The target was a YpoC-like domain-containing protein from Bacillaceae.

Target sequence: MNDQSMTASDLLEEWNGMKAQLEDVFRKREQKNAKLLMEKGIALFNQFLNIANDLDVSIGKVISYDELDVKPVNLKERLEFIISRPHLYHSYRQLSELMIELQKLYVKNELIKKSSSRKS

Starting antibody Fv, with the heavy and light chains each numbered sequentially: VH: EVQLLESGGGLVQPGGSLRLSCAASGFTFDDYMMSWVRQAPGKGLEWVSSIIESGTRKYYADSVKGRFTISRDNSKNTLYLQMNSLRAEDTAVYYCARLGSLYFTDPDDKPVWGQGTTVTVSS VL: QAVLTQPASLSASPGASASLTCTLRSGFKVRKSAIYWYQQKPGSPPQYLLRYFSDSDKQQGSGVPSRFSGSKDASANAGILLISGLQSEDEADYYCMIIRHFRQVFGGGTKLTVL

Backbone model:
């Protein structure tokens, strides 16, 4: 497993742990804690998005969605809704969907790269 | 106002161990990814290890993997580096560094370096 | 092969400009990298100068004069630190750095001499 593949796996493991915490916090209706965890989840998605696009992780960087090669459909509109309303359970569900979609896109893109690397 | 103060350096024989500490002040420590960077005498900067804000993800240079362990205690605003199986090539000034936050954007979110602590590995 | 390559030394006159390059190895693309720049004077820790990703995504270090600026040369696959109006206190070692997969990679450094 190369460093990029291990890094993505570590991020997804962190997300899976956060999902358990988010489900608990939303079930208990702890809106302030839900907002804080969602903000961390959004940042984790941005980290994964950078990895999937071969971008260096830029701490404090605002991502330019229009220049991304690998992204879920309608990413800008969907993510901006989540960012503006991080306390909503609906935003958590949308973020979870974005994570799954990005994971699928990431796996597909890595298979294409792996095929090309073997031929060269 | 932001300060990083390293300690725990010293003279140690090959195969020995040292534990470095970095006391942080003037910022919210648990909001930042932290790193150790070293510089051998007369040489350039070499990244050693990083740890994310929560401590759940840790990253190591290949040269130290399996021998060094980075950790943090957010309740004490302290970063650590446990160095085992030390070698002569580990001789360096070790800097504690705050790189930035993975989880928020802040205009004051700029890299900061400590003063360094010297580790000498010699027979 | 080093990931980041910097010339070992560079000399320039007071008042002139110095252009310090940081070339990425084949397999890394400068347009996808945020380039961090650090200054180090003898006996002192490194100090953050600036970070450059693009003209719309850059950051100046605290107290760093505007005569220090970052840019990129895509055809050379390189980041560039430009120091205009060189002063004697600019004589120092300069390091570039990128972050890839949360791992930091430093260039070998350039010793800038101001004559």
């Amino acid at each position: 497993m190369n460093d990029q593949s291990m890094t993505a796996s570590d991020l997804l493991e962190e997300w899976n742990g956060m999902k358990a915490q988010l489900e608990d916090v939303f079930r208990k209706r702890e809106q302030k804690n839900a907002k804080l965890l969602m903000e961390k989840g959004i940042a984790l998605f941005n980290q994964f998005l950078n990895i999937a696009n071969d971008l260096d992780v830029s701490i404090g960087k605002v991502i330019s969605y229009d220049e991304l090669d690998v992204k879920p459909v309608n990413l800008k509109e969907r993510l901006e809704f989540i960012i503006s309303r991080p306390h909503l359970y609906h935003s958590y569900r949308q973020l979870s969907e974005l994570m799954i979609e990005l994971q699928k896109l990431y796996v597909k893109n890595e298979l294409i790269k792996k095929s090309s690397s073997r031929k060269s | 106002e932001v300060q990083l103060l390293e300690s725990g350096g010293g003279l140690v024989q090959p195969g020995g161990s040292l534990r470095l500490s970095c006391a942080a002040s003037g910022f919210t420590f648990d909001d930042y990814m932290m790193s150790w960077v070293r510089q051998a005498p007369g040489k350039g900067l070499e990244w050693v290890s990083s740890i994310i804000e929560s401590g759940t993800r840790k990253y190591y240079a290949d040269s130290v993997k399996g021998r060094f362990t980075i950790s943090r205690d957010n309740s004490k605003n302290t970063l650590y580096l446990q160095m085992n199986s030390l070698r002569a090539e580990d001789t360096a000034v070790y800097y504690c560094a705050r790189l930035g936050s993975l989880y928020f954007t802040d205009p004051d979110d700029k890299p900061v370096w400590g003063q360094g602590t010297t580790v000498t590995v010699s027979s | 092969q080093a990931v980041l390559t910097q010339p070992a030394s560079l000399s320039a006159s007071p008042g002139a400009s110095a252009s310090l390059t940081c070339t990425l190895r084949s397999g890394f693309k400068v347009r996808k990298s945020a380039i961090y720049w650090y200054q180090q004077k003898p006996g002192s820790p490194p100090q953050y100068l600036l970070r450059y990703f693009s003209d719309s995504d850059k950051q100046q270090g605290s107290g760093v004069p505007s005569r220090f600026s970052g840019s990129k040369d895509a055809s050379a696959n390189a980041g560039i630190l430009l120091i205009s109006g060189l002063q004697s206190e600019d004589e120092a070692d300069y390091y570039c750095m990128i972050i890839r997969h949360f791992r930091q990679v430093f260039g070998g450094g350039t010793k800038l001499t101001v004559l």

All structures and binding effects described here were computed, and only experiments could confirm them.

The first step, light H101R, increased predicted affinity. In CDR-L3, the histidine had rested against target Q4 and T7. Arginine kept those contacts, hydrogen-bonded to the backbones of target Q4 and I51, and formed a salt bridge with target D54. Its reach and charge probably outweighed the cost of lying near the positive target K113. This became the working design.

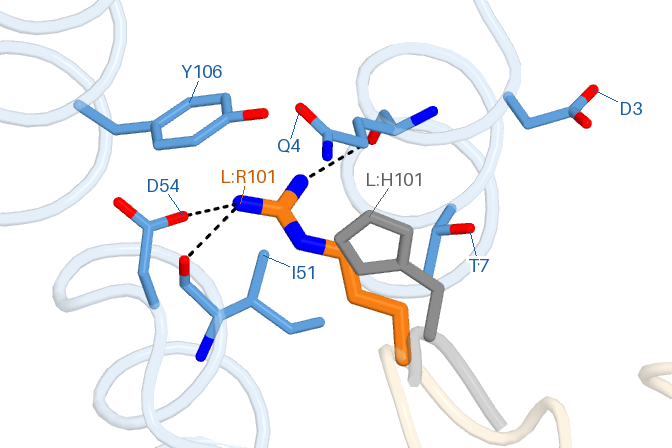
Light H101R near target Q4, T7, I51 and D54, with the old side chain gray, the new one orange and target residues blue. The close-ups each come from a single predicted structure, whose polar contacts are dashed; the text counts only contacts that most of the models share.

Heavy F104M ranked about the same and was not kept. Neither side chain at this CDR-H3 position made steady contact with the target, and neighboring heavy Y103 lost its contact with target A43 at no evident cost.

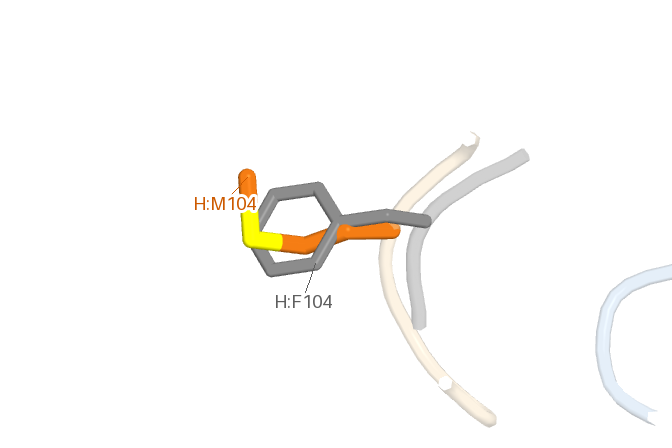
Heavy F104M, with no target residue close enough to draw.

With light F102D, predicted affinity decreased sharply. The CDR-L3 phenylalanine had lain against target T7, Q47 and I51, whereas aspartate met only target I59. The antibody shifted, heavy R57 lost its salt bridge to target E14, and heavy R57 and L102 lost their hydrogen bonds to target Q47. The short, charged side chain apparently offered too little in exchange for the ring.

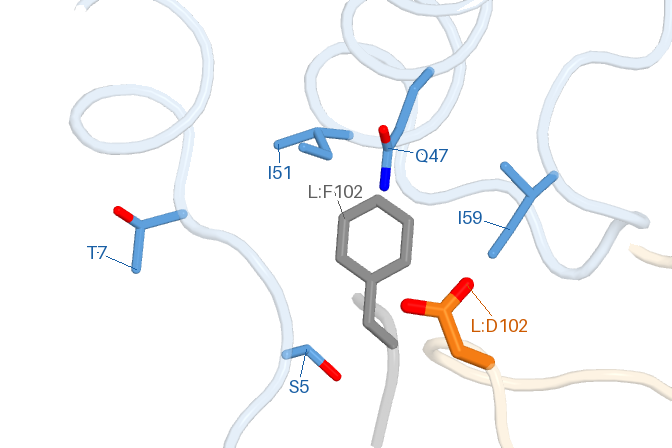
Light F102D among target T7, Q47, I51 and I59.

Heavy T105F left predicted binding essentially unchanged. Neither threonine nor the larger ring engaged the target steadily from this part of CDR-H3, and the working design stayed as it was.

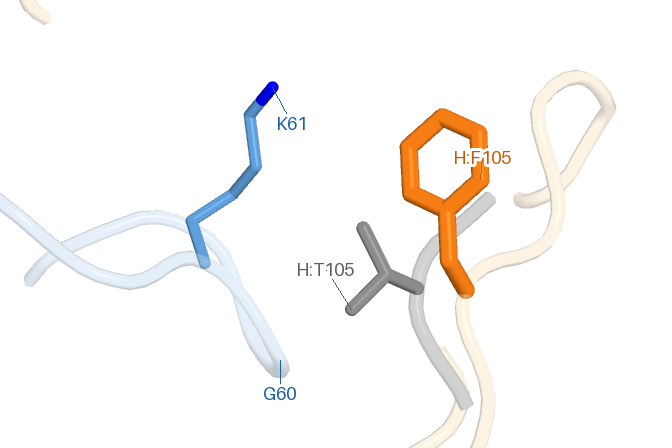
Heavy T105F beside target G60 and K61.

Light A34F was predicted to weaken binding greatly. The CDR-L1 alanine had sat against target V57 while its backbone hydrogen-bonded to that of target D56. Phenylalanine touched target D56, I59 and I63, but both it and light K32 lost their backbone bonds to target D56. The ring was probably too bulky to let the loops pair closely.

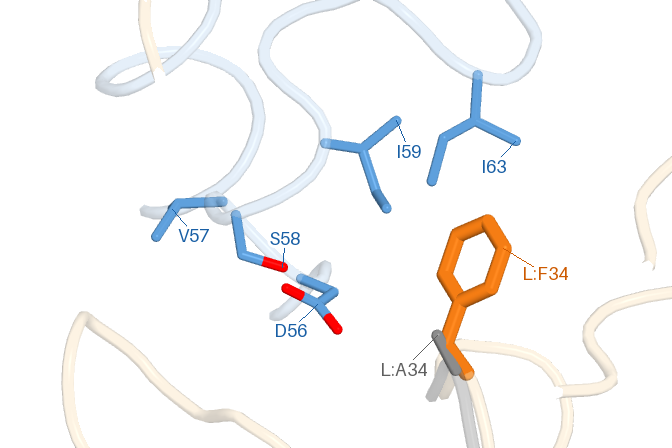
Light A34F alongside target D56, V57, I59 and I63.

Heavy L102W ranked far worse. Like leucine, tryptophan contacted target Q47 and I59 from CDR-H3, but the hydrogen bond from its backbone to target Q47 disappeared. The extra bulk may have displaced the main chain without finding new partners.

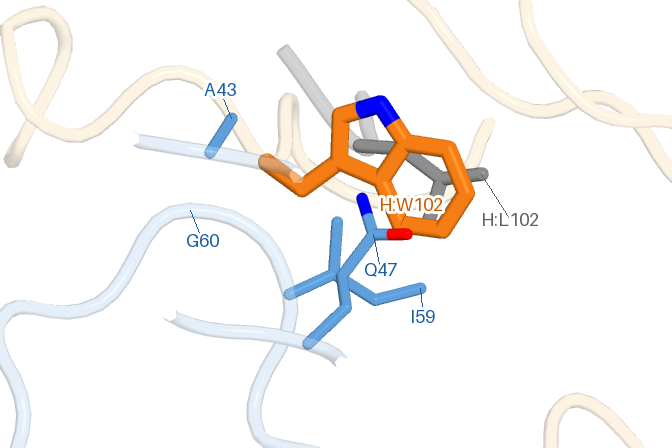
Heavy L102W near target Q47 and I59.

Light F102E was expected to enhance affinity. Glutamate gave up the ring's contacts with target T7, Q47 and I51 and instead hydrogen-bonded to target S5 and the backbone of target M6. Heavy R57 gained a salt bridge with target D10, and heavy M33 met target M6 and I59.

The heavy chain's hydrogen bonds to target Q47 were lost, just as with aspartate, so their loss alone could not explain that earlier result. Glutamate's additional methylene plausibly let it reach polar partners that aspartate could not. The working design now carried light H101R/F102E.

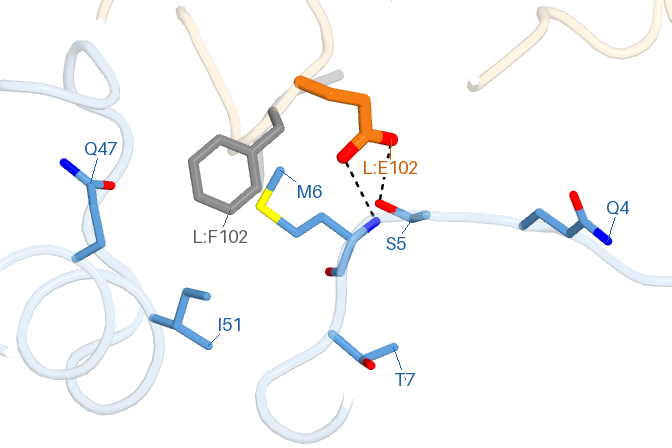
Light F102E with target S5, M6, T7, Q47 and I51.

The next step combined heavy F104M/D108N with the reversion light E102F, and predicted affinity fell steeply. The restored phenylalanine contacted target T7 and Q47, but the hydrogen bonds to target S5 and M6 vanished, the antibody shifted, and heavy R57 lost its salt bridge to target D10. Neither mutated heavy residue held a steady contact before or after. Losing glutamate probably contributed, although the damage could not be assigned to one mutation. The set was discarded.

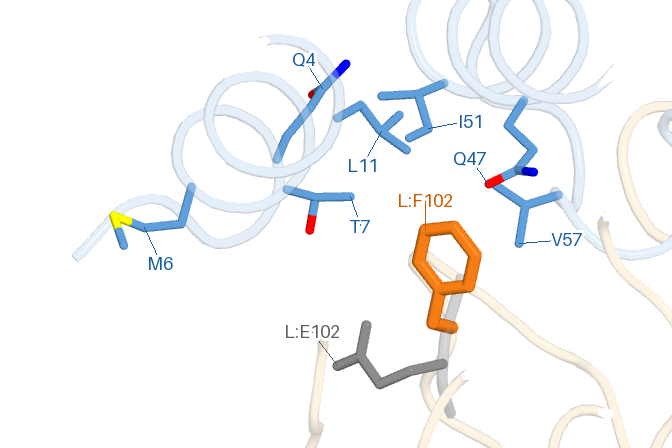
Light E102F near target M6, T7 and Q47.

Heavy I52T together with light S33L/I99Y ranked far worse. Beforehand, heavy I52 had only grazed target M6, light S33 had hydrogen-bonded to target D56, and light I99 had lain against target V57 and S58, pairing backbones with the former. The mutant could not be placed reliably on the target, so there were no new contacts to interpret. Crowding of that target loop was one possibility, but no single mutation could be blamed.

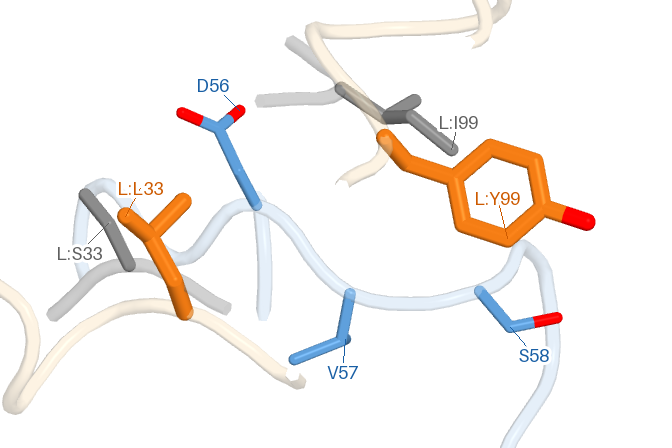
Light S33L/I99Y beside target D56, V57 and S58.

Heavy T105F with light A34D/E102F was predicted to strengthen binding. Light D34 preserved alanine's backbone bond to target D56 and its contact with target V57, while adding hydrogen bonds to target S58 and a salt bridge with target K61. Heavy F105 lay along target S58, G60 and K61, where threonine had touched target V62. Light F102 exchanged glutamate's hydrogen bonds for contacts with target T7, L11 and I59.

This variant differed from the earlier, neutral heavy T105F variant only by light A34D, which pointed to aspartate as the source of the gain, at least with heavy F105 present. Unlike phenylalanine at light 34, aspartate seemed compact enough to preserve the loop pairing while complementing nearby polar groups. All three mutations entered the working design.

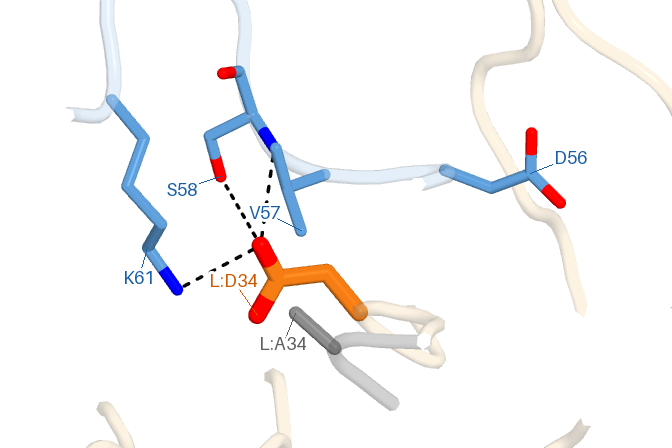
Light A34D with target D56, V57, S58 and K61.

Light R103H made no appreciable difference to predicted affinity and was not adopted. The CDR-L3 arginine had contacted target D3 and Q4, hydrogen-bonding to target T7 and the backbone of target D3. Histidine touched only target S5. New contacts from heavy Y59 to target Q4, S5 and M6 may have made up the difference.

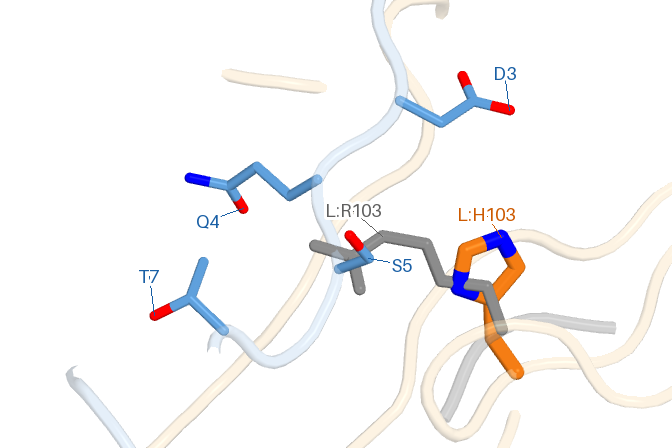
Light R103H near target D3, Q4, S5 and T7.

Heavy Y59R ranked about level with the working design, which was retained. In CDR-H2, tyrosine had hydrogen-bonded to target D10. Arginine formed a salt bridge with that residue and extended along target Q4, S5 and M6. Meanwhile, light R100 and R101 lost contacts in the same stretch, suggesting that one chain gained roughly what the other gave up.

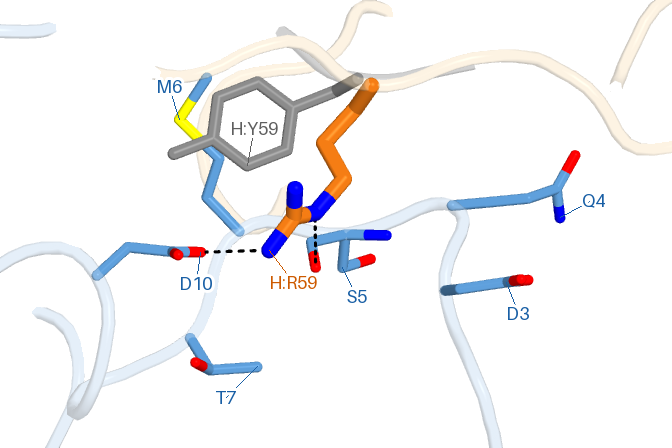
Heavy Y59R alongside target Q4, S5, M6 and D10.

Heavy S101Y was expected to reduce affinity substantially. The CDR-H3 serine had made a backbone-to-backbone hydrogen bond with target G60, whereas tyrosine merely brushed target I59 and G60. Hydrogen bonds from heavy T56 to target E14 and from heavy Y59 to target D10 also disappeared. A large ring probably prevented the close approach that serine had allowed.

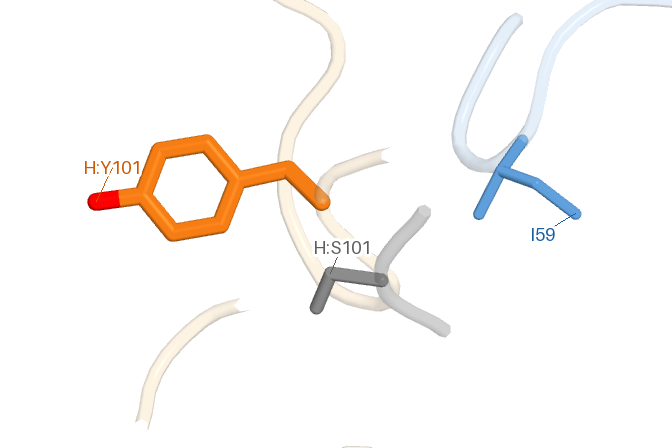
Heavy S101Y beside target I59.

With heavy Y59T, predicted affinity held about steady. Threonine lacked tyrosine's hydrogen bond to target D10 but settled against target S5 and M6. Since tyrosine, arginine and threonine all ranked similarly, this position appeared to tolerate different ways of meeting the target helix. Tyrosine stayed in the working design.

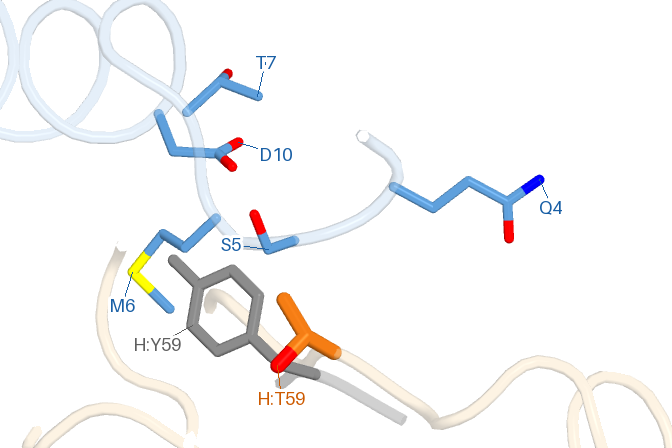
Heavy Y59T near target S5, M6 and D10.

The best design overall came from the tenth step and carried heavy T105F and light A34D/H101R, with light 102 back at its original phenylalanine. It ranked far better than the starting antibody, and its interface was predicted with confidence.

Final design: VH: EVQLLESGGGLVQPGGSLRLSCAASGFTFDDYMMSWVRQAPGKGLEWVSSIIESGTRKYYADSVKGRFTISRDNSKNTLYLQMNSLRAEDTAVYYCARLGSLYFFDPDDKPVWGQGTTVTVSS VL: QAVLTQPASLSASPGASASLTCTLRSGFKVRKSDIYWYQQKPGSPPQYLLRYFSDSDKQQGSGVPSRFSGSKDASANAGILLISGLQSEDEADYYCMIIRRFRQVFGGGTKLTVL

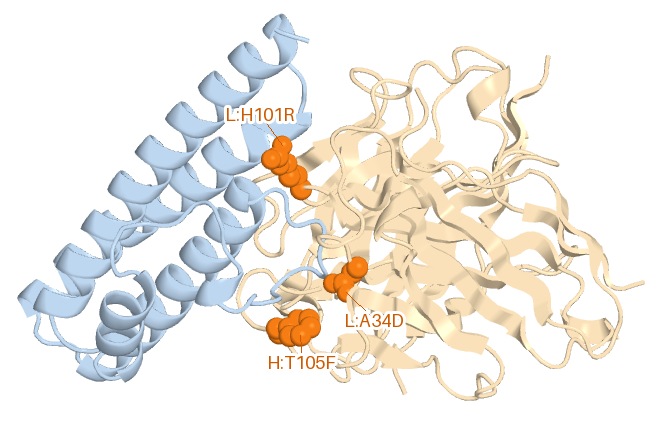
The final complex, with the target pale blue, the antibody pale orange and side chains that differ from the start as orange spheres.

Taken together, the predictions favored a binder that fitted closely against the target loop from D54 to K61 and matched its charges. That meant a long, positive arginine at light 101 for target D54, and a compact, acidic aspartate at light 34 for target S58 and K61. Backbone pairing ran from light K32 and D34 to target D56, and from a small serine at heavy 101 to target G60. On the target's helices, heavy R57 paired with D10 and E14 and heavy Y103 covered M18, K40 and L44, although neither antibody position was varied. Light 102 accepted either an aromatic ring for packing or a glutamate long enough to reach other partners.

Heavy 59, heavy 104 and light 103 tolerated the single mutations tried, and phenylalanine at heavy 105 showed no predicted benefit alone. The predictions disfavored aspartate at light 102 and bulky aromatic replacements at light 34, heavy 101 and heavy 102, each of which came with the loss of a backbone hydrogen bond to the target.